User: The target is the antirepressor protein C-terminal domain-containing protein from Bacillota.

Target sequence: MNDVLNVTATQIDDMKHCIGFAIQRVKRGKYKAYRNRYIASDDNRGWDDLVSKGLARKQSFKNGSGENPQLYYLSEEGFRFLGGLLEVKITEMD

Starting nanobody, numbered sequentially along the chain: EVQLVESGGGVVQPGGSLRLSCVASRIDVSISTMAWYRQTPGNQRDWLATIGSRGGTRYADSVKGRFTVSRDNAKNTVYLQMNSLRPEDTALYYCRDLNSDYWGQGTLVTVSS

In silico complex, binder last:
């Protein structure tokens, strides 16, 4: 866990896209994430690094094509980390 | 269009200090979340530090205690004070608004004995 605060620009951007973050949807310092998902066609090195750091989680799913698709999503700690960077309290919608 | 101009890079001995500047135009740093990154050849850009509109700062573990981010709203400028520099700090340094897709050309820091 000693590298939790060592992330790349791409990883930050991917976390924002995962939850659909847009500054225009922030209200009174809060953002309600209407989604929490990132689908990759295979294992993704950047997301696997976030998983190892406890900022994201991963699960496999089948799509019938023989590919190895992966679903990534932010953990509670991922929400807190990203929210700290953006100065926004991030919660899931309902 | 948004412009971010990094400057202040140079050659310094290990243990030395440098102060980087990032002058912004067409974006108001006082209401933005500004960040510093660095990149070495063949690697992705690593996040180093963030300063939010309310002045809160966060640092990557690799630079915590050695680097300090600050800003001067009157000059629309963000700074990165780098102390106790090490050879592994040699990189191209960028500033960026976290909500922008724009990257400047960066400023080069070389730490060599």
């Amino acid at each position: 866990m000693n590298d939790v605060l060592n992330v790349t620009a791409t990883q930050i951007d991917d976390m924002k896209h995962c939850i659909g973050f847009a500054i225009q949807r922030v209200k009174r310092g809060k953002y309600k994430a209407y989604r929490n998902r990132y689908i990759a066609s295979d294992d993704n090195r950047g997301w696997d690094d976030l998983v190892s750091k406890g900022l994201a989680r991963k699960q496999s799913f089948k799509n019938g094509s023989g590919e190895n698709p992966q679903l990534y999503y932010l953990s509670e700690e991922g929400f807190r980390f990203l929210g700290g960077l953006l100065e926004v309290k991030i919660t899931e919608m309902d | 269009e948004v412009q971010l101009v990094e400057s202040g890079g140079g050659v310094v001995q290990p243990g030395g200090s440098l102060r980087l500047s990032c002058v912004a135009s067409r974006i108001d740093v006082s209401i933005s979340t500004m960040a510093w990154y660095r990149q070495t050849p063949g690697n992705q850009r690593d996040w180093l530090a963030t300063i939010g509109s309310r002045g809160g700062t966060r640092y990557a573990d690799s630079v915590k205690g050695r680097f300090t981010v600050s800003r001067d709203n009157a000059k629309n400028t963000v700074y990165l004070q780098m102390n106790s520099l090490r050879p592994e700090d040699t990189a191209l340094y960028y500033c960026r608004d976290l909500n922008s897709d724009y990257w400047g050309q960066g400023t080069l820091v070389t730490v060599s004995s």

All structures and outcomes here are computed, and none has been checked by experiment.

What does R96K, in the nanobody's CDR3, do?

Model: It scores below the starting design, which remains the working design. Arg96 forms a salt bridge with the target's Asp13, whereas the lysine variant has no reliably modelled binding mode. The positive charge is retained, so arginine's longer reach or broad guanidinium group may be what matters.

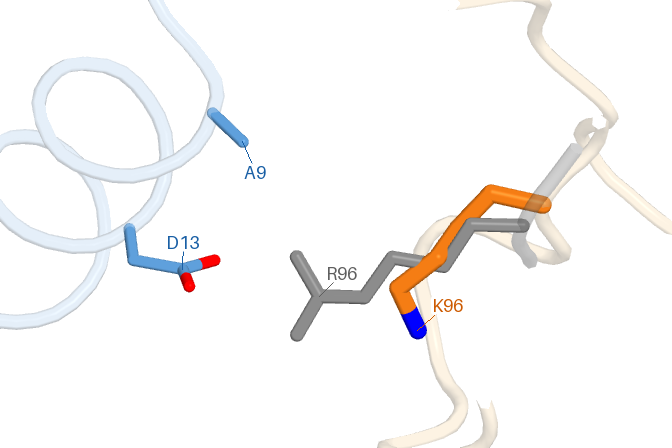
R96K near the target's Ala9 and Asp13, with the old side chain in gray, the new one in orange and target residues in blue. The close-ups each come from a single predicted structure, whose polar contacts are dashed; the description keeps to bonds found in a majority of the models.

User: What about T50I, in CDR2?

Model: This mutation is predicted to be strongly deleterious and is dropped. Thr50 only grazes the target's Leu85, and with isoleucine the complex cannot be modelled with confidence. A hydrophobic group might seem a natural partner for leucine, but the site may lack room or depend on threonine's hydroxyl.

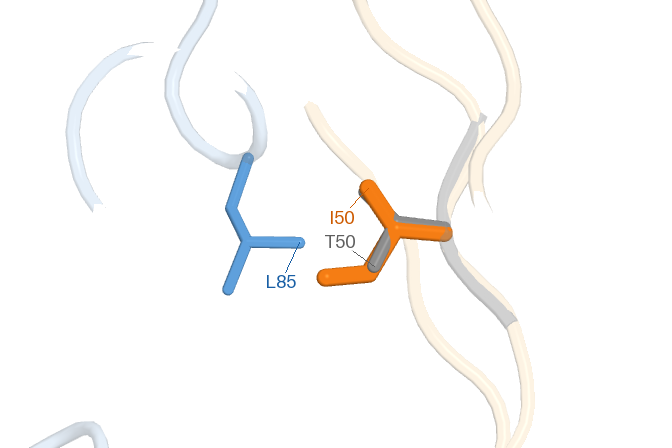
T50I overlaid on the earlier design's pose, beside the target's Leu85.

User: And G52T, in the same loop?

Model: It is predicted to be neutral, so Gly52 stays. Glycine hardly reaches the target's Glu87, while threonine rests against it. There is evidently room for a side chain, but the added contact brings no apparent benefit.

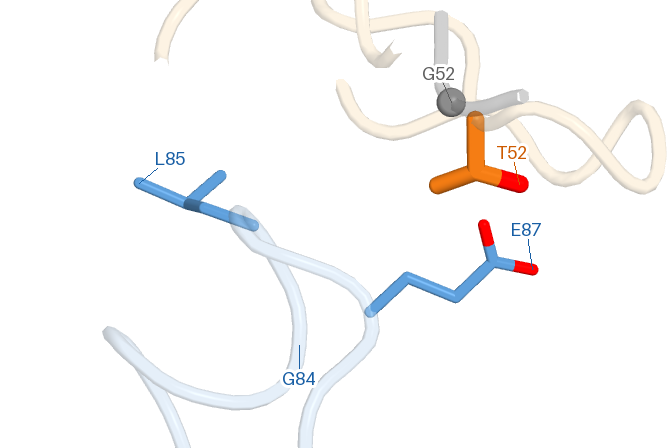
G52T with the target's Gly84, Leu85 and Glu87.

User: How does L98Q, in CDR3, fare?

Model: It scores far below the working design and is discarded. Leu98 lies against the target's Leu85 and Leu86, and its backbone hydrogen-bonds to the target's Lys16. Glutamine leaves the binding mode uncertain, probably because a polar amide is a poor substitute against two leucines.

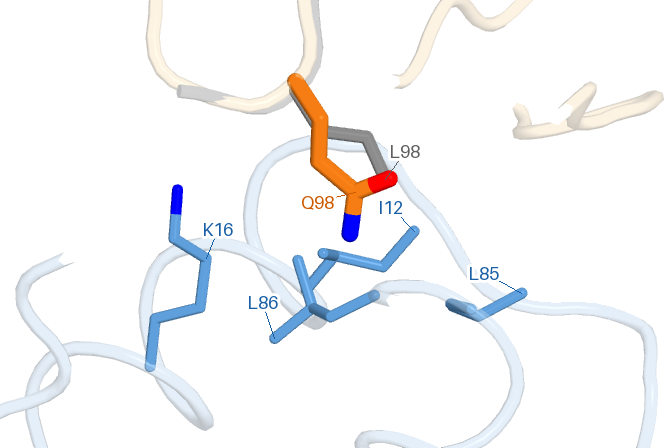
L98Q superimposed on the earlier design's pose, among the target's Ile12, Lys16, Leu85 and Leu86.

User: What happens with T33S, in CDR1?

Model: The variant scores far above the working design and takes its place. Thr33 only brushes the target's Leu85 and Leu86, whereas Ser33 hydrogen-bonds to the backbone of Leu85. Both residues carry a hydroxyl, so losing the methyl group presumably lets it settle into a better position.

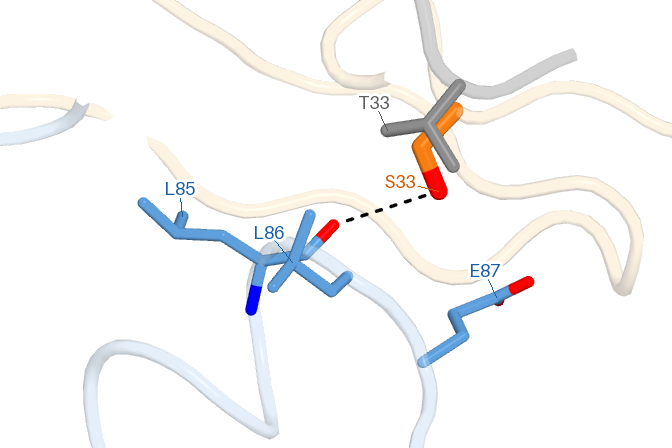
T33S beside the target's Leu85, Leu86 and Glu87.

User: What about S33L+R58Y, spanning CDR1 and CDR2?

Model: The pair is predicted to be deleterious, and neither mutation is kept. Leu33 contacts the target's Leu86 and Glu87 but gives up serine's hydrogen bond. Arg58 lies along the target's Gly84 and Leu85, while Tyr58 merely skims Gly84. Elsewhere, the nanobody's Gln44 gains a hydrogen bond to the target's Thr8, and its Leu98 loses contact with Leu86. Either mutation could account for the decline.

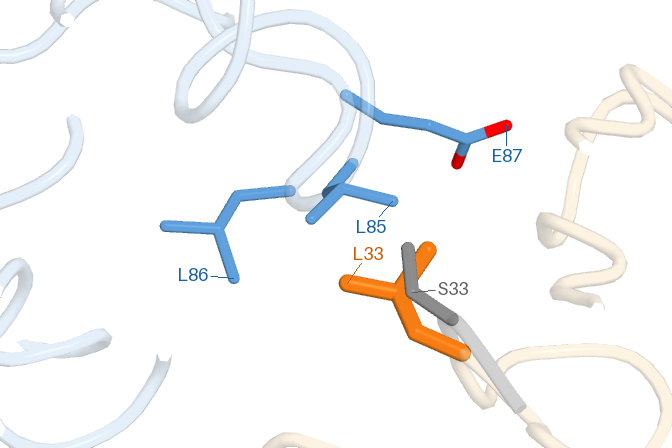
S33L with the target's Leu85, Leu86 and Glu87.

User: Does S53L, in CDR2, change anything?

Model: It scores about level with the working design, which keeps Ser53. Serine hydrogen-bonds to the target's Glu87 through both backbone and side chain, and leucine retains only the backbone bond. The nanobody's Asp101 also ends up near the like-charged Asp13 of the target. The hydroxyl at position 53 appears dispensable.

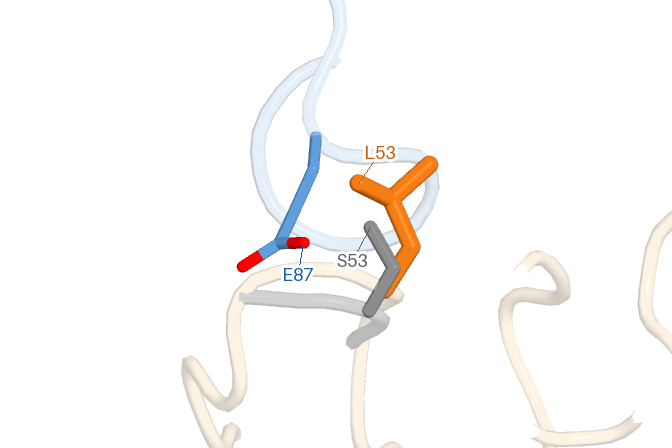
S53L next to the target's Glu87.

User: What does T50W do?

Model: Tryptophan is predicted to be highly deleterious, so Thr50 stays. In the working design the threonine now sits against the target's Leu85, and replacing it yields no dependable model of the complex. As with isoleucine, the side chain is larger and has no hydroxyl, which suggests a tight site suited to a small residue.

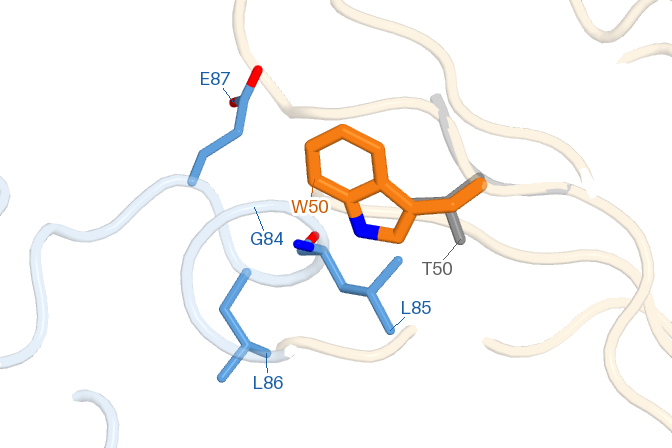
T50W placed on the earlier design's pose, with the target's Gly84, Leu85, Leu86 and Glu87.

User: And S33Y+R58Y?

Model: This variant scores far below the working design and is set aside. No convincing arrangement emerges to replace Ser33's hydrogen bond to the target's Leu85 or Arg58's contacts with Gly84 and Leu85. It differs from S33L+R58Y only at position 33, so alongside Tyr58, tyrosine is tolerated less well there than leucine, probably because of its bulk.

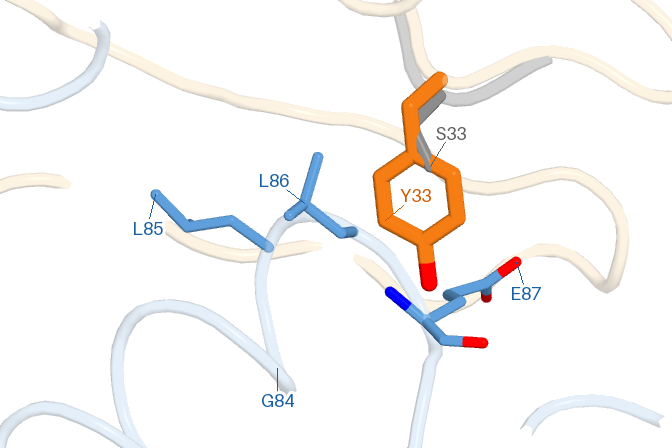
S33Y overlaid on the earlier design's pose, near the target's Gly84, Leu85, Leu86 and Glu87.

User: What about G56A, in CDR2?

Model: The predicted effect is neutral, and the working design is unchanged. Glycine and alanine both make only glancing contact with the target's Glu87, so the extra methyl group seems to fit without adding anything.

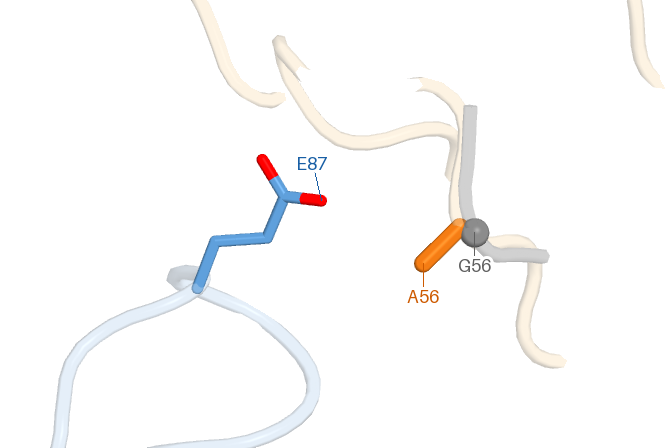
G56A near the target's Glu87.

User: How does N99F, in CDR3, compare?

Model: It is predicted to be beneficial and joins T33S in the working design. Asn99 only lightly touches the target's Lys16, Phe21, Ile23 and Leu86. Phe99 nestles against the last three, and the nanobody's Ser33 also gains contact with Leu86. The aromatic ring likely covers a hydrophobic patch that the small polar amide leaves mostly unused.

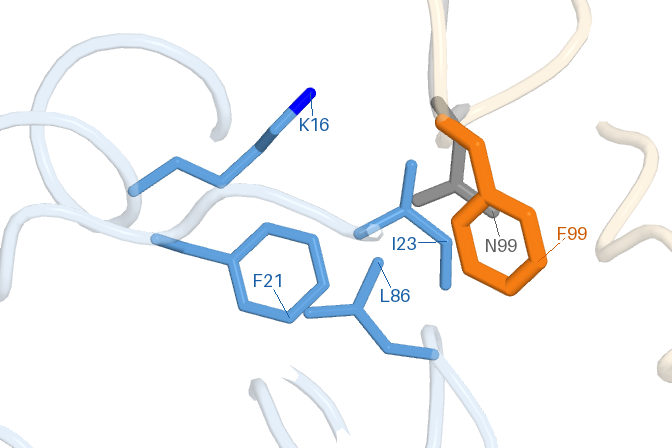
N99F among the target's Lys16, Phe21, Ile23 and Leu86.

User: What happens with S53D?

Model: It scores below the working design and is not adopted. The backbone hydrogen bond to the target's Glu87 survives, but serine's side-chain bond gives way to a carboxylate close to that glutamate. Since leucine loses the same bond at no evident cost, charge repulsion is the likelier cause.

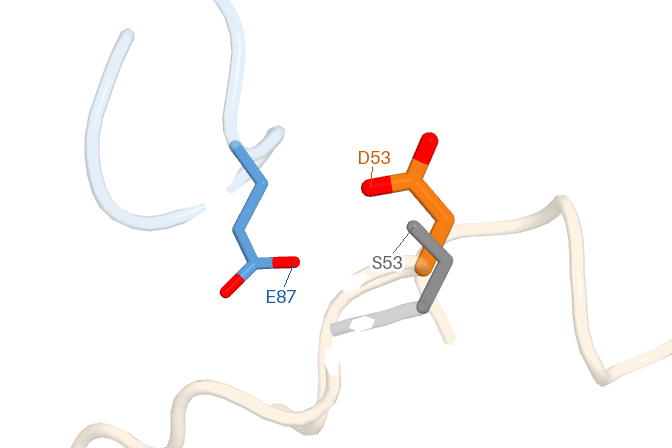
S53D beside the target's Glu87.

User: And I31S+S53P, in CDR1 and CDR2?

Model: Together they score above the working design, and both are carried forward. Position 31 makes no lasting target contact as either isoleucine or serine. Pro53 trades serine's hydrogen bonds to the target's Glu87 for packing against it, while the nanobody's Phe99 loses contact with the target's Phe21. These contacts do not explain the gain. Proline may stiffen the loop, but neither mutation is tested alone, so the credit cannot be assigned.

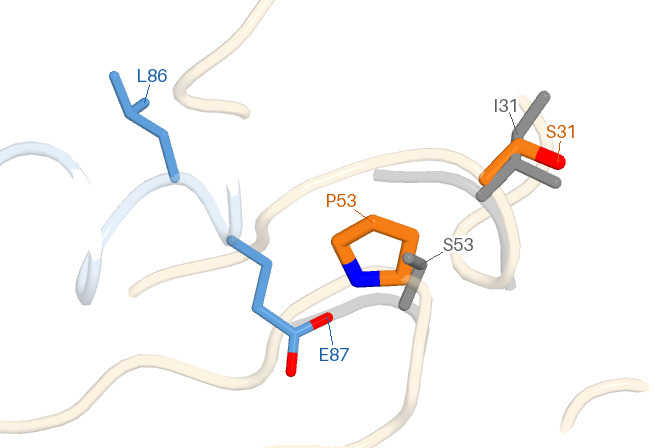
S53P and I31S, shown with the target's Leu86 and Glu87.

User: What does L98V do?

Model: Valine is predicted to be deleterious, so Leu98 remains. Both residues hydrogen-bond through their backbone to the target's Lys16 and pack against its Leu86. The nanobody's Phe99 regains the target's Phe21, but its framework residue Tyr37 loses the target's Ile12. The shorter, beta-branched side chain may fill the space less well and shift the surrounding fit.

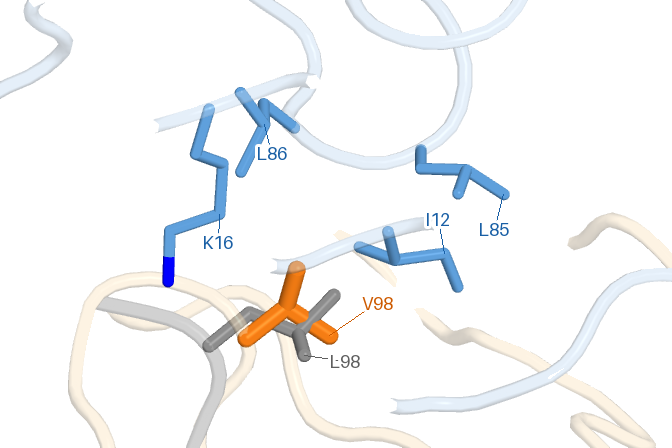
L98V with the target's Ile12, Lys16, Leu85 and Leu86.

User: What about R54M+L98A, in CDR2 and CDR3?

Model: The combination scores far below the working design and is rejected. Met54 keeps its backbone hydrogen bond and packing with the target's Glu87, but lacks arginine's bond to that residue's backbone. Ala98 still bonds to the target's Lys16 but no longer reaches Leu86.

Elsewhere in the nanobody, Asp101 loses a salt bridge with Lys16, Arg96 comes close to that same positive charge, and Tyr37 loses the target's Ile12, although Phe99 recovers Phe21. The result fits the other substitutions at position 98, but R54M may contribute too.

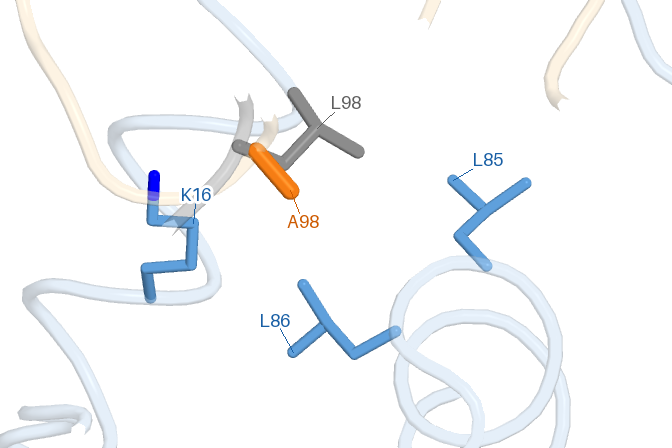
L98A near the target's Lys16, Leu85 and Leu86.

User: How does R58N, in CDR2, fare?

Model: It is predicted to be neutral, and Arg58 is retained. Arginine here hydrogen-bonds to the backbone of the target's Gly84 and packs against Gly84 and Leu85. Asparagine preserves the bond and the Leu85 contact, while the nanobody's Asp61 gains a hydrogen bond to the backbone of the target's Val4. A positive charge seems unnecessary at position 58.

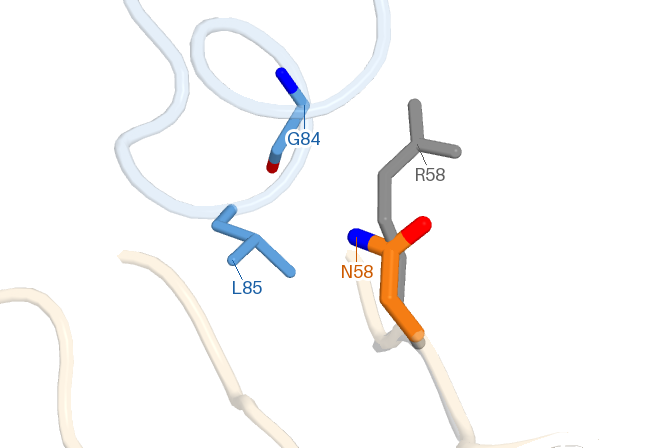
R58N beside the target's Gly84 and Leu85.

User: Which design comes out best overall?

Model: The one carrying I31S+T33S+S53P+N99F. It scores far above the starting design, and its interface is modelled with confidence.

Final sequence: EVQLVESGGGVVQPGGSLRLSCVASRIDVSSSSMAWYRQTPGNQRDWLATIGPRGGTRYADSVKGRFTVSRDNAKNTVYLQMNSLRPEDTALYYCRDLFSDYWGQGTLVTVSS

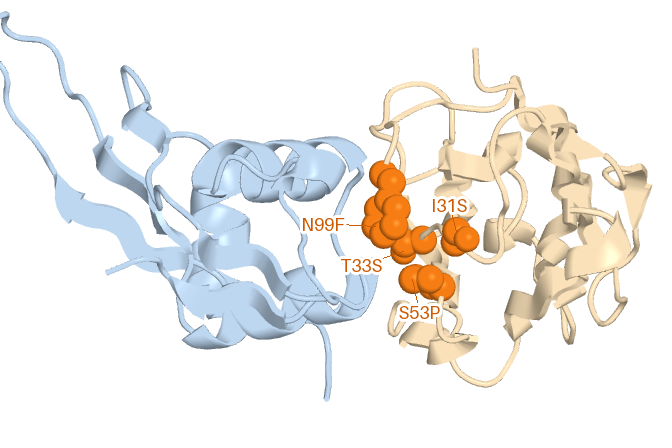
The whole final complex, with the target in pale blue, the nanobody in pale orange and side chains that differ from the start as orange spheres.

User: What does this target want from a binder?

Model: The predictions favor a snug fit around the target's Leu85 and Leu86, at the end of a helix. On the nanobody, that means a small serine at 33 to hydrogen-bond with the Leu85 backbone, threonine at 50 against Leu85, leucine at 98 against Leu86, and phenylalanine at 99 covering Ile23 and Leu86.

Around this core, they favor the nanobody's Arg96 paired with the target's Asp13, and the model also pairs its Asp101 with the target's Lys16. Arg54 and Pro53 engage the target's Glu87, though proline's benefit is seen only together with Ser31. Position 58 accepts arginine or asparagine, both of which bond to the target's Gly84 backbone, while positions 52 and 56 tolerate the small additions tried.

The framework carries the rest of the modelled interface. Trp47 lies against the target's Leu5, Val7, Ile12, Phe81 and Leu85, Tyr37 and Trp103 meet its Ala9, and Arg45 and Trp47 form backbone hydrogen bonds with its Ala9 and Val7 respectively. No variant changes these residues, so their preferences are untested.

The predictions disfavor larger hydrophobic side chains at nanobody position 50, shorter or polar ones at 98, lysine at 96, and a negative charge at 53 beside the target's Glu87. Bulk at 33 also looks unfavorable, although it is tried only alongside R58Y.